The target is a eukaryotic cofilin/tropomyosin-type actin-binding protein.

Target sequence: MDIGIKVSDEVVQLWNELKIGKKYRWVIFTFSANLKEIIVEKKGEKDASYSSFLDELPPKDVRYAIYDYDFPMEDGTVRNKIVFVIWAPDVAPARRKMIITGSKVSLKNALPGVSVELQANDDADISEENMKTRCMKDVK

Starting binder: SNGLPPETKQIIIDILQEQIAELDKKLDKIVNGALKLKLINQKLGKKNPIIQKAIDLLMAEAMAVMGVMMEKDDIIEELRQ

Folding the sequences together gives this model.
């Protein structure tokens, strides 16, 4: 179900800068205060650590993110996946969890080419170990 | 759209805000109930389809409640413009 929150042009711009321009390691999206739009909140440079991404996720609120994740395979090659992250901790307010749930389809439609989705409801779900495991499962 | 006197607008806003507050409490109960069922499923070590159906119905109800709350907020916003 779509609750009618629009995706801002800046979200699409930063998506293209990350995906095509390879400009950012990650981008975090949030909702505008009036709940009319999904907007860009923060962005991480290509040299940003995974821990710096985790530090920007509020422990009691929801966020979307896109993460450009590089990881080594057992054969020594480095693979890349762009991950669509839904950060919705179980402890977040119910309204916030419903808003992020109801807006997911609209946002995904504005971000063509995302192949890996990560639903994270606690710190274990968003750990770098789990991110890597999820990305490795998507490799053929 | 607002040929309404300011006092009438404020009465409508007050009524809708009280209804939103009641719906917010209902939303909390529905979402917390779904979370409790999710935790029961996790304890069972596999997803029980009956419990999962109950979770899905609660989440659909929660989404409908959220939709009504947002429609009432839209009316309030229009009255305040």
């Amino acid at each position: 179900m779509d609750i009618g929150i629009k995706v801002s042009d800046e979200v699409v711009q930063l998506w293209n800068e990350l995906k095509i321009g390879k400009k950012y390691r990650w981008v975090i999206f949030t909702f505008s205060a009036n709940l009319k739009e999904i907007i860009v909140e923060k962005k991480g440079e290509k040299d940003a650590s995974y821990s710096s991404f985790l530090d920007e996720l509020p422990p009691k609120d929801v966020r979307y993110a896109i993460y450009d994740y590089d990881f080594p395979m057992e054969d020594g090659t480095v693979r890349n996946k762009i991950v669509f992250v839904i950060w919705a901790p179980d402890v977040a307010p119910a309204r916030r969890k419903m808003i992020i749930t109801g807006s997911k389809v609209s946002l995904k439609n504005a971000l063509p080419g995302v192949s890996v989705e990560l639903q994270a409801n606690d710190d274990a779900d968003i750990s770098e170990e789990n991110m890597k495991t999820r990305c490795m499962k998507d490799v053929k | 759209s607002n040929g309404l006197p300011p006092e009438t607008k404020q009465i409508i806003i007050d009524i809708l805000q009280e209804q939103i507050a009641e719906l917010d409490k209902k939303l909390d109960k529905i979402v917390n109930g779904a979370l409790k069922l999710k935790l029961i499923n996790q304890k069972l070590g596999k997803k029980n389809p009956i419990i999962q159906k109950a979770i899905d119905l609660l989440m659909a109800e929660a989404m409908a409640v959220m939709g009504v709350m947002m429609e009432k907020d839209d009316i309030i916003e229009e009255l305040r413009q």

Every structure and binding outcome here comes from computation, and none has been measured.

In simulations of the complex, the L27K+E77Y mutant binds far less favorably than the starting design, our first baseline. The binder's Leu27 rests against the target's Ala94, Arg95 and Met98, and its Glu77 forms a salt bridge with the target's Lys36. The mutant has no reliable placement, so its contacts are unknown, but lysine seems ill suited to a greasy patch beside an arginine, and tyrosine cannot keep the bridge.

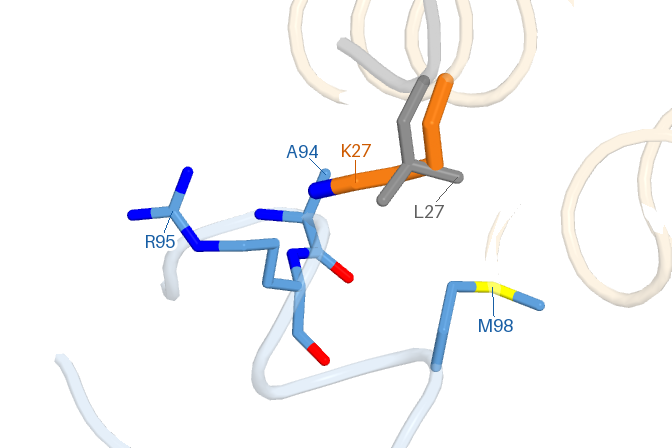
L27K laid onto the baseline pose near Ala94, Arg95 and Met98, with the old side chain gray, the new one orange and target residues blue. Throughout, dashed lines are the polar contacts of just the one model drawn; some don't hold up in repeat predictions, and the text doesn't count them.

The M63T+E77Q mutant looks like a step backward in the predictions. Met63, on the binder's second helix, spans the target's Met1, Met98, Thr101 and Gly102, while the shorter threonine reaches only Met98. Neutral Gln77 gives up the bridge to the target's Lys36, and the binder shifts. Either loss could be responsible.

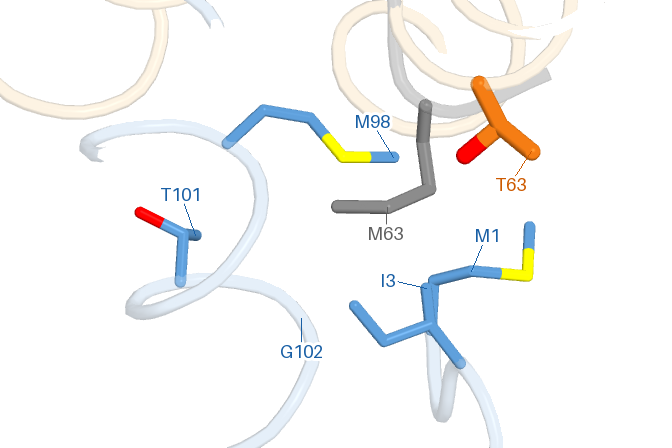
M63T with the target's Met1, Met98, Thr101 and Gly102.

Mutant N48D+M66N is predicted to be affinity-enhancing and becomes the baseline. Binder position 48 lies in a loop, with no lasting target contact before or after. Asn66 keeps methionine's contacts with the target's Arg95 and Met98 but lets go of Ile99. The binder settles differently, with its Asp28 now forming a salt bridge to the target's Lys97. A polar neighbor may suit Arg95, though the two substitutions cannot be separated here.

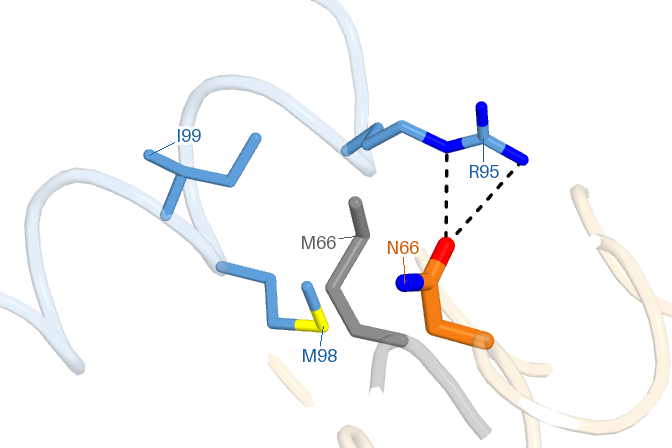
M66N with the target's Arg95, Met98 and Ile99.

Swapped into the baseline, A60I leaves predicted binding about the same. The binder's Ala60 only grazes the target's Met1. Isoleucine makes fuller contact, but extra packing against a chain end apparently adds little, and alanine stays.

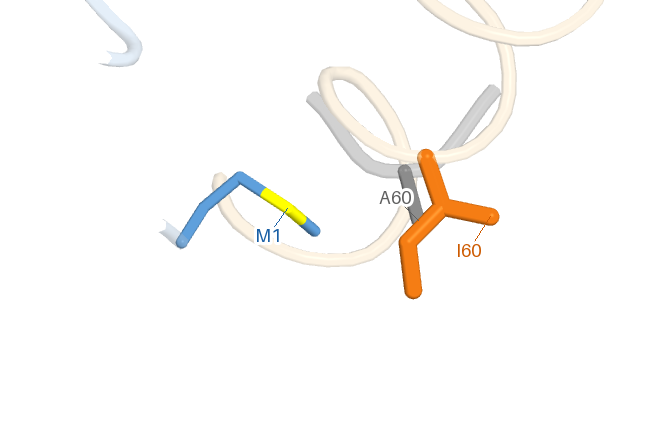
A60I beside the target's Met1.

In the modelled complex, A60E binds about as favorably as the baseline. Glutamate, like alanine, just brushes the target's Met1. With small, greasy and charged side chains faring alike, position 60 seems peripheral.

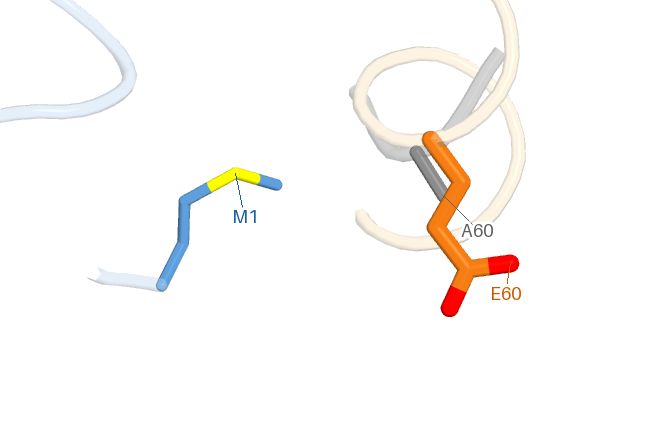
A60E beside the target's Met1.

The L35W+L39M mutant looks like a setback in the model. On the binder's first helix, Leu35 touches the target's Ala88 and Lys97 and makes a backbone hydrogen bond to Asn121. Tryptophan keeps the packing but hydrogen-bonds to Asp90 instead. The binder's Leu39 lies against the target's Gln119, Asn121 and Asp125, whereas methionine only skims Asp90 and Asn121. The Asp28 bridge to Lys97 also goes, suggesting that the leucines' compact shapes help seat this helix.

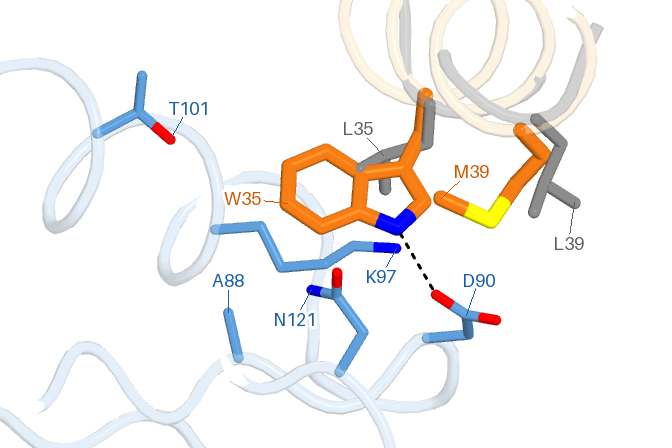
L35W+L39M, with the old binder laid onto the new pose, near the target's Ala88, Asp90, Lys97 and Asn121.

Mutant Q42F is computed to be strongly affinity-lowering. The binder's Gln42 lies along the target strand carrying Leu118 and Gln119, and hydrogen-bonds to the backbone of Gln119. Phenylalanine cannot make that bond and contacts Arg134 instead. The binder's Lys38 and Leu39 lose Gln119 too, so this glutamine probably anchors its whole stretch of helix.

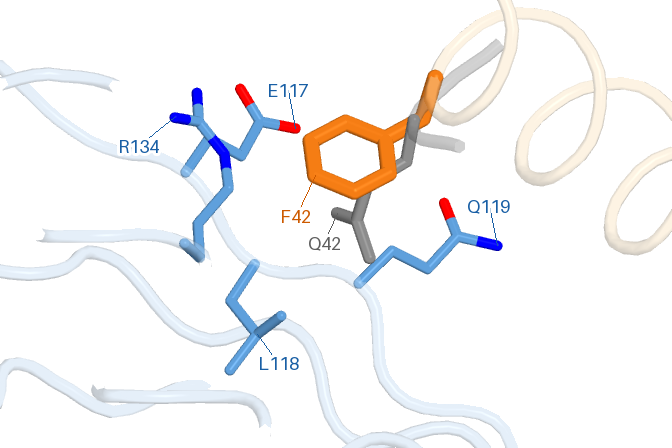
Q42F with the target's Leu118, Gln119 and Arg134.

Introducing M63D+D73E severely impairs predicted binding. In this baseline, the binder's Met63 touches the target's Met1 and Ile3, and aspartate keeps only Met1. Glu73 gains a salt bridge to the target's Arg95 that Asp73 lacked, but the binder moves and its Asp28 parts from Lys97. A charge among hydrophobic neighbors at 63 is the likelier culprit.

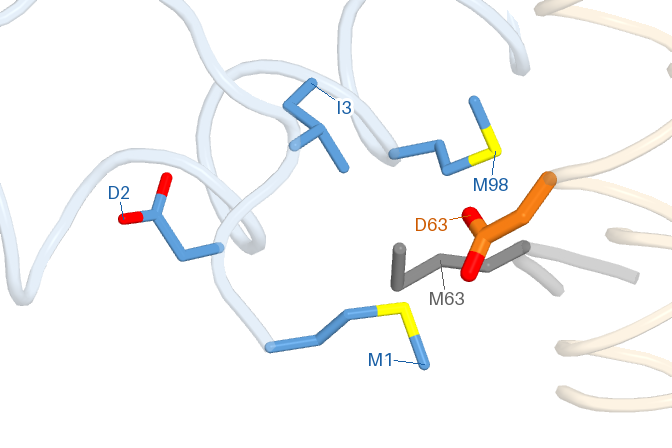
M63D with the target's Met1, Ile3 and Met98.

In simulations, Q42M+D73H binds much less favorably than the baseline. Binder position 73 has no persistent target contact as either aspartate or histidine. Met42 preserves the packing against the target's Leu118 and Gln119 but loses the backbone hydrogen bond. Although His73 may contribute, this hints that filling glutamine's space is not enough without its amide.

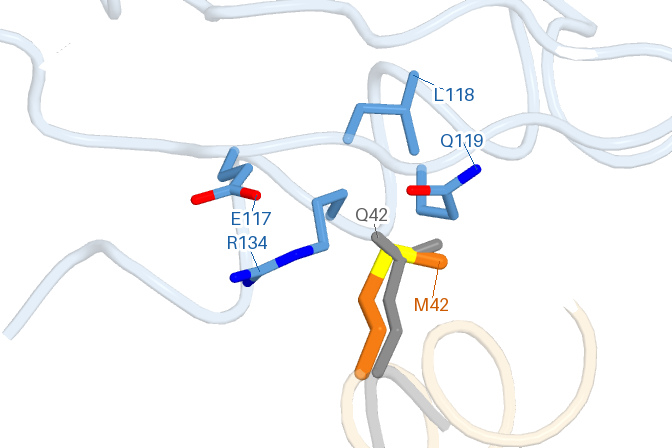
Q42M with the target's Leu118 and Gln119.

Honestly, L39H+M63F looks like a big step backward in the predictions. The binder's His39 abandons leucine's contacts with the target's Gln119, Asn121 and Asp125. Phe63 adds Met98 and Gly102 to methionine's partners, but the binder shifts and the Asp28 bridge to Lys97 breaks. The ring may be pushing the binder out of place, or losing Leu39 may outweigh the added packing.

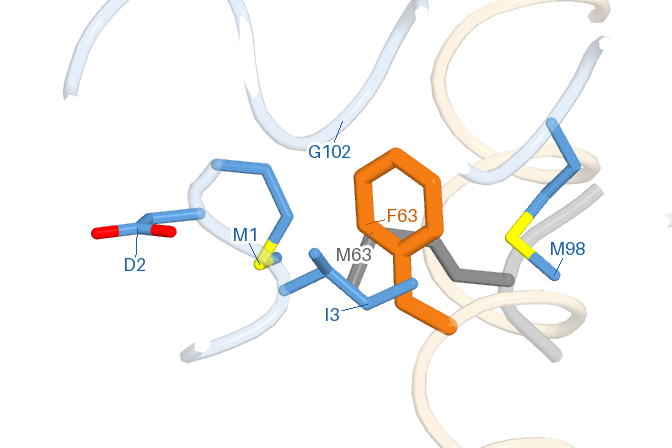
M63F with the target's Met1, Ile3, Met98 and Gly102.

Mutant N66D is predicted to enhance affinity and takes over as the baseline. Aspartate is nearly the same shape as asparagine and keeps its contacts with the target's Arg95 and Met98, while its negative charge adds a salt bridge to Arg95. The binder's Leu27 also regains contact with that arginine. Charge pairing with no added bulk is the natural explanation.

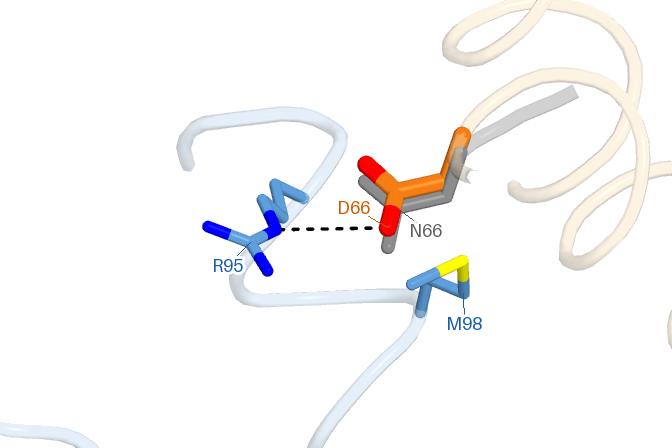
N66D with the target's Arg95 and Met98.

Placed in the new baseline, K36G+M63G weakens modelled binding. Binder position 36 is only at the fringe of the target's Asn121, with or without a side chain. Gly63 loses the target's Met1 and Ile3 and scarcely reaches Met98, while the binder's Met59 also loses Met1. Both the missing packing and glycine's tendency to loosen helices could matter.

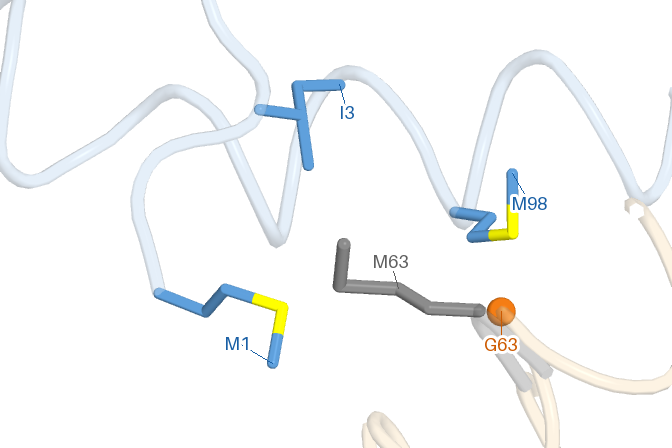
M63G with the target's Met1, Ile3 and Met98.

In the computed complex, N32D+M59Y binds far less favorably than the baseline. The binder's Asp32 turns asparagine's hydrogen bond with the target's Lys97 into a salt bridge. Tyr59 keeps methionine's contacts with the target's Met1, Met98 and Thr101 and adds hydrogen bonds to the backbone of Met98 and Gly102. Elsewhere, the binder's Leu27 loses Arg95 and its Lys38 loses Thr101, but the contacts do not explain so large a drop.

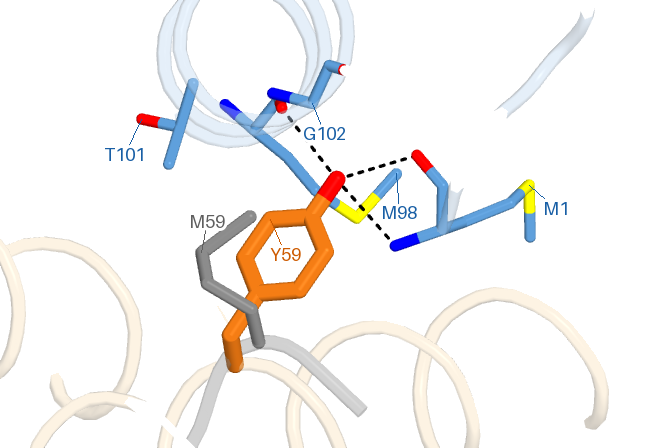
M59Y with the target's Met1, Met98, Thr101 and Gly102.

The D24E+Q42K mutant looks like a major setback, with no dependable position predicted for the binder. Its Asp24 had only a glancing contact with the target's Ala94, whereas Gln42 held the Gln119 backbone and touched Leu118 and Arg134. Suspicion falls on Lys42, which would remove the amide and bring a positive charge near that arginine.

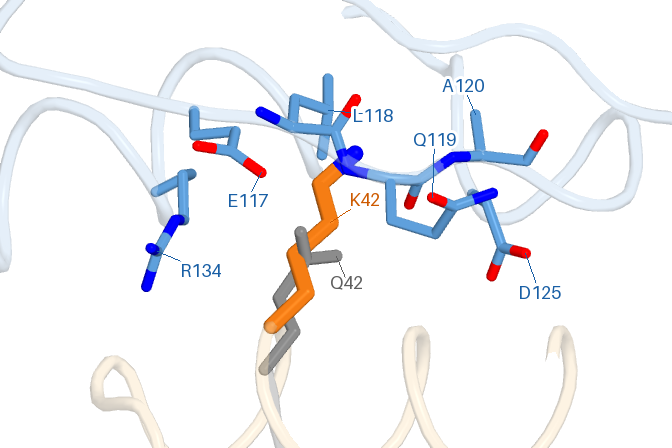
Q42K laid onto the baseline pose near the target's Leu118, Gln119 and Arg134.

Mutant D66M, which restores the starting residue, is computed to be affinity-lowering. Methionine recovers the target's Ile99 but forfeits the Arg95 salt bridge. The binder shifts, its Asp24 pairing with Arg95 while its Asp28 and Val31 leave Lys97. Position 66 thus seems to influence how the other helix sits as well.

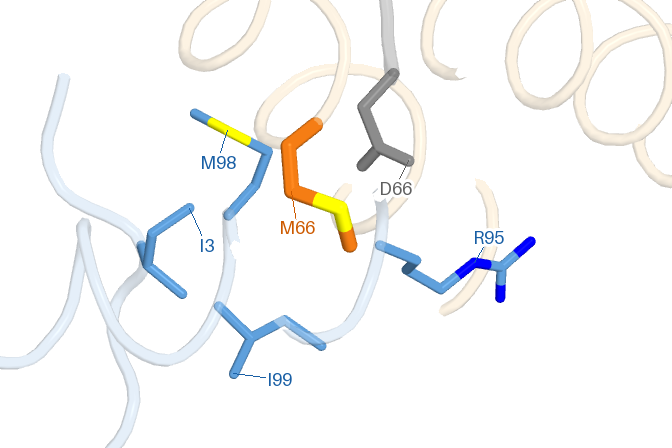
D66M with the target's Arg95, Met98 and Ile99.

Swapping in K38M+D73E boosts predicted binding, and both substitutions join the baseline. The binder's Lys38 touches the target's Thr101 and Gln119 but sits close to the like-charged Lys104. Methionine keeps that packing without the repulsion. Glu73, one carbon longer than aspartate, reaches the target's Arg95 for a salt bridge. Both are plausible contributors, and neither is tested alone.

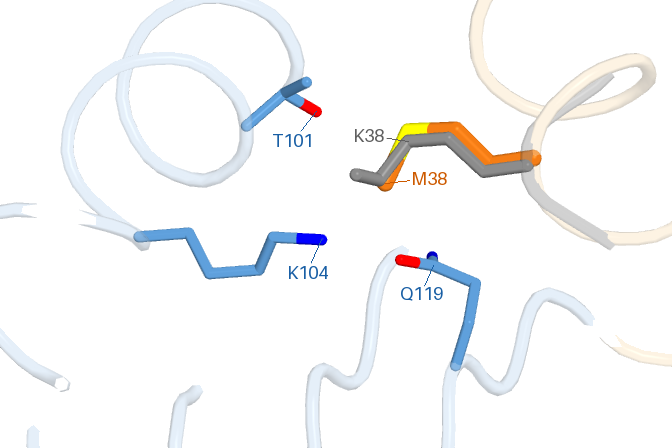
K38M with the target's Thr101, Lys104 and Gln119.

In simulations, L27V+M69Y binds much less favorably than the baseline. The binder's shorter Val27 keeps the target's Ala94 but loses Arg95. Tyr69 drops methionine's faint contact with Arg95, and the Glu73 bridge to it disappears as well. The binder's Lys47 also ends up near the target's Lys108, another positive charge. A weakened hold on Arg95 is a likely cause.

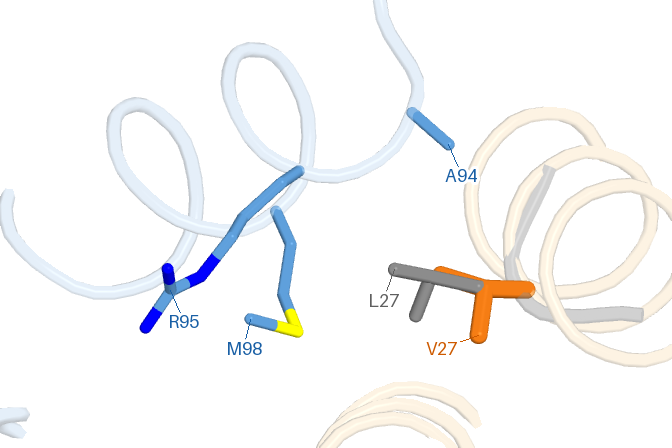
L27V with the target's Ala94, Arg95 and Met98.

The best design overall carries K38M+N48D+M66D+D73E. It has a confidently modelled interface and is predicted to bind far better than the start.

Final binder: SNGLPPETKQIIIDILQEQIAELDKKLDKIVNGALKLMLINQKLGKKDPIIQKAIDLLMAEAMAVDGVMMEKEDIIEELRQ

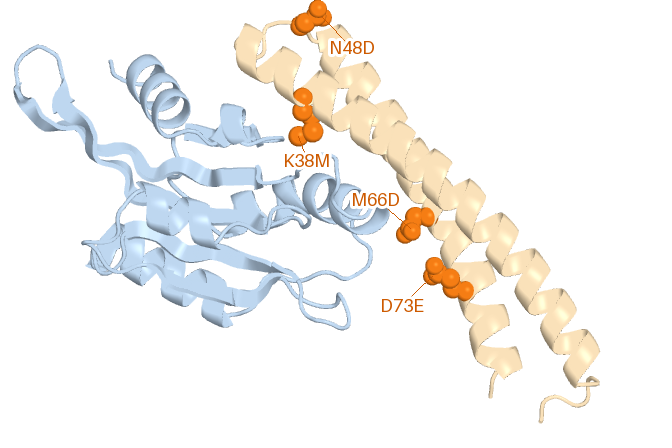
The final complex, with the target pale blue, the binder pale orange and side chains that differ from the start as orange spheres.

The predictions favor a binder that meets the target's positive charges with acids: Asp66 and Glu73 at Arg95, and Asp28 at Lys97, which also hydrogen-bonds to the binder's Asn32. Aspartate at 66 has the most direct support, outperforming both asparagine and methionine. Along the target's strand, they favor glutamine at binder position 42, bonded to the Gln119 backbone, with uncharged methionine at 38 near the target's Lys104.

Between these polar anchors, the models prefer medium-sized aliphatic side chains. The binder's Leu27 covers the target's Ala94 and Arg95, Leu35 and Leu39 lie by Asn121, Val31, Met59 and Ala62 surround Met98, and Met63 meets Met1. Position 60 appears tolerant.

The predictions argue against replacing Gln42, shortening or charging positions 27 and 63, and putting rings at 35, 39, 59 or 63, though most of that evidence comes from paired substitutions. Extra contacts alone do not guarantee better predicted binding, and several of the mutants that fare worse gain one while loosening the hold on the target's Arg95, Lys97 or Gln119.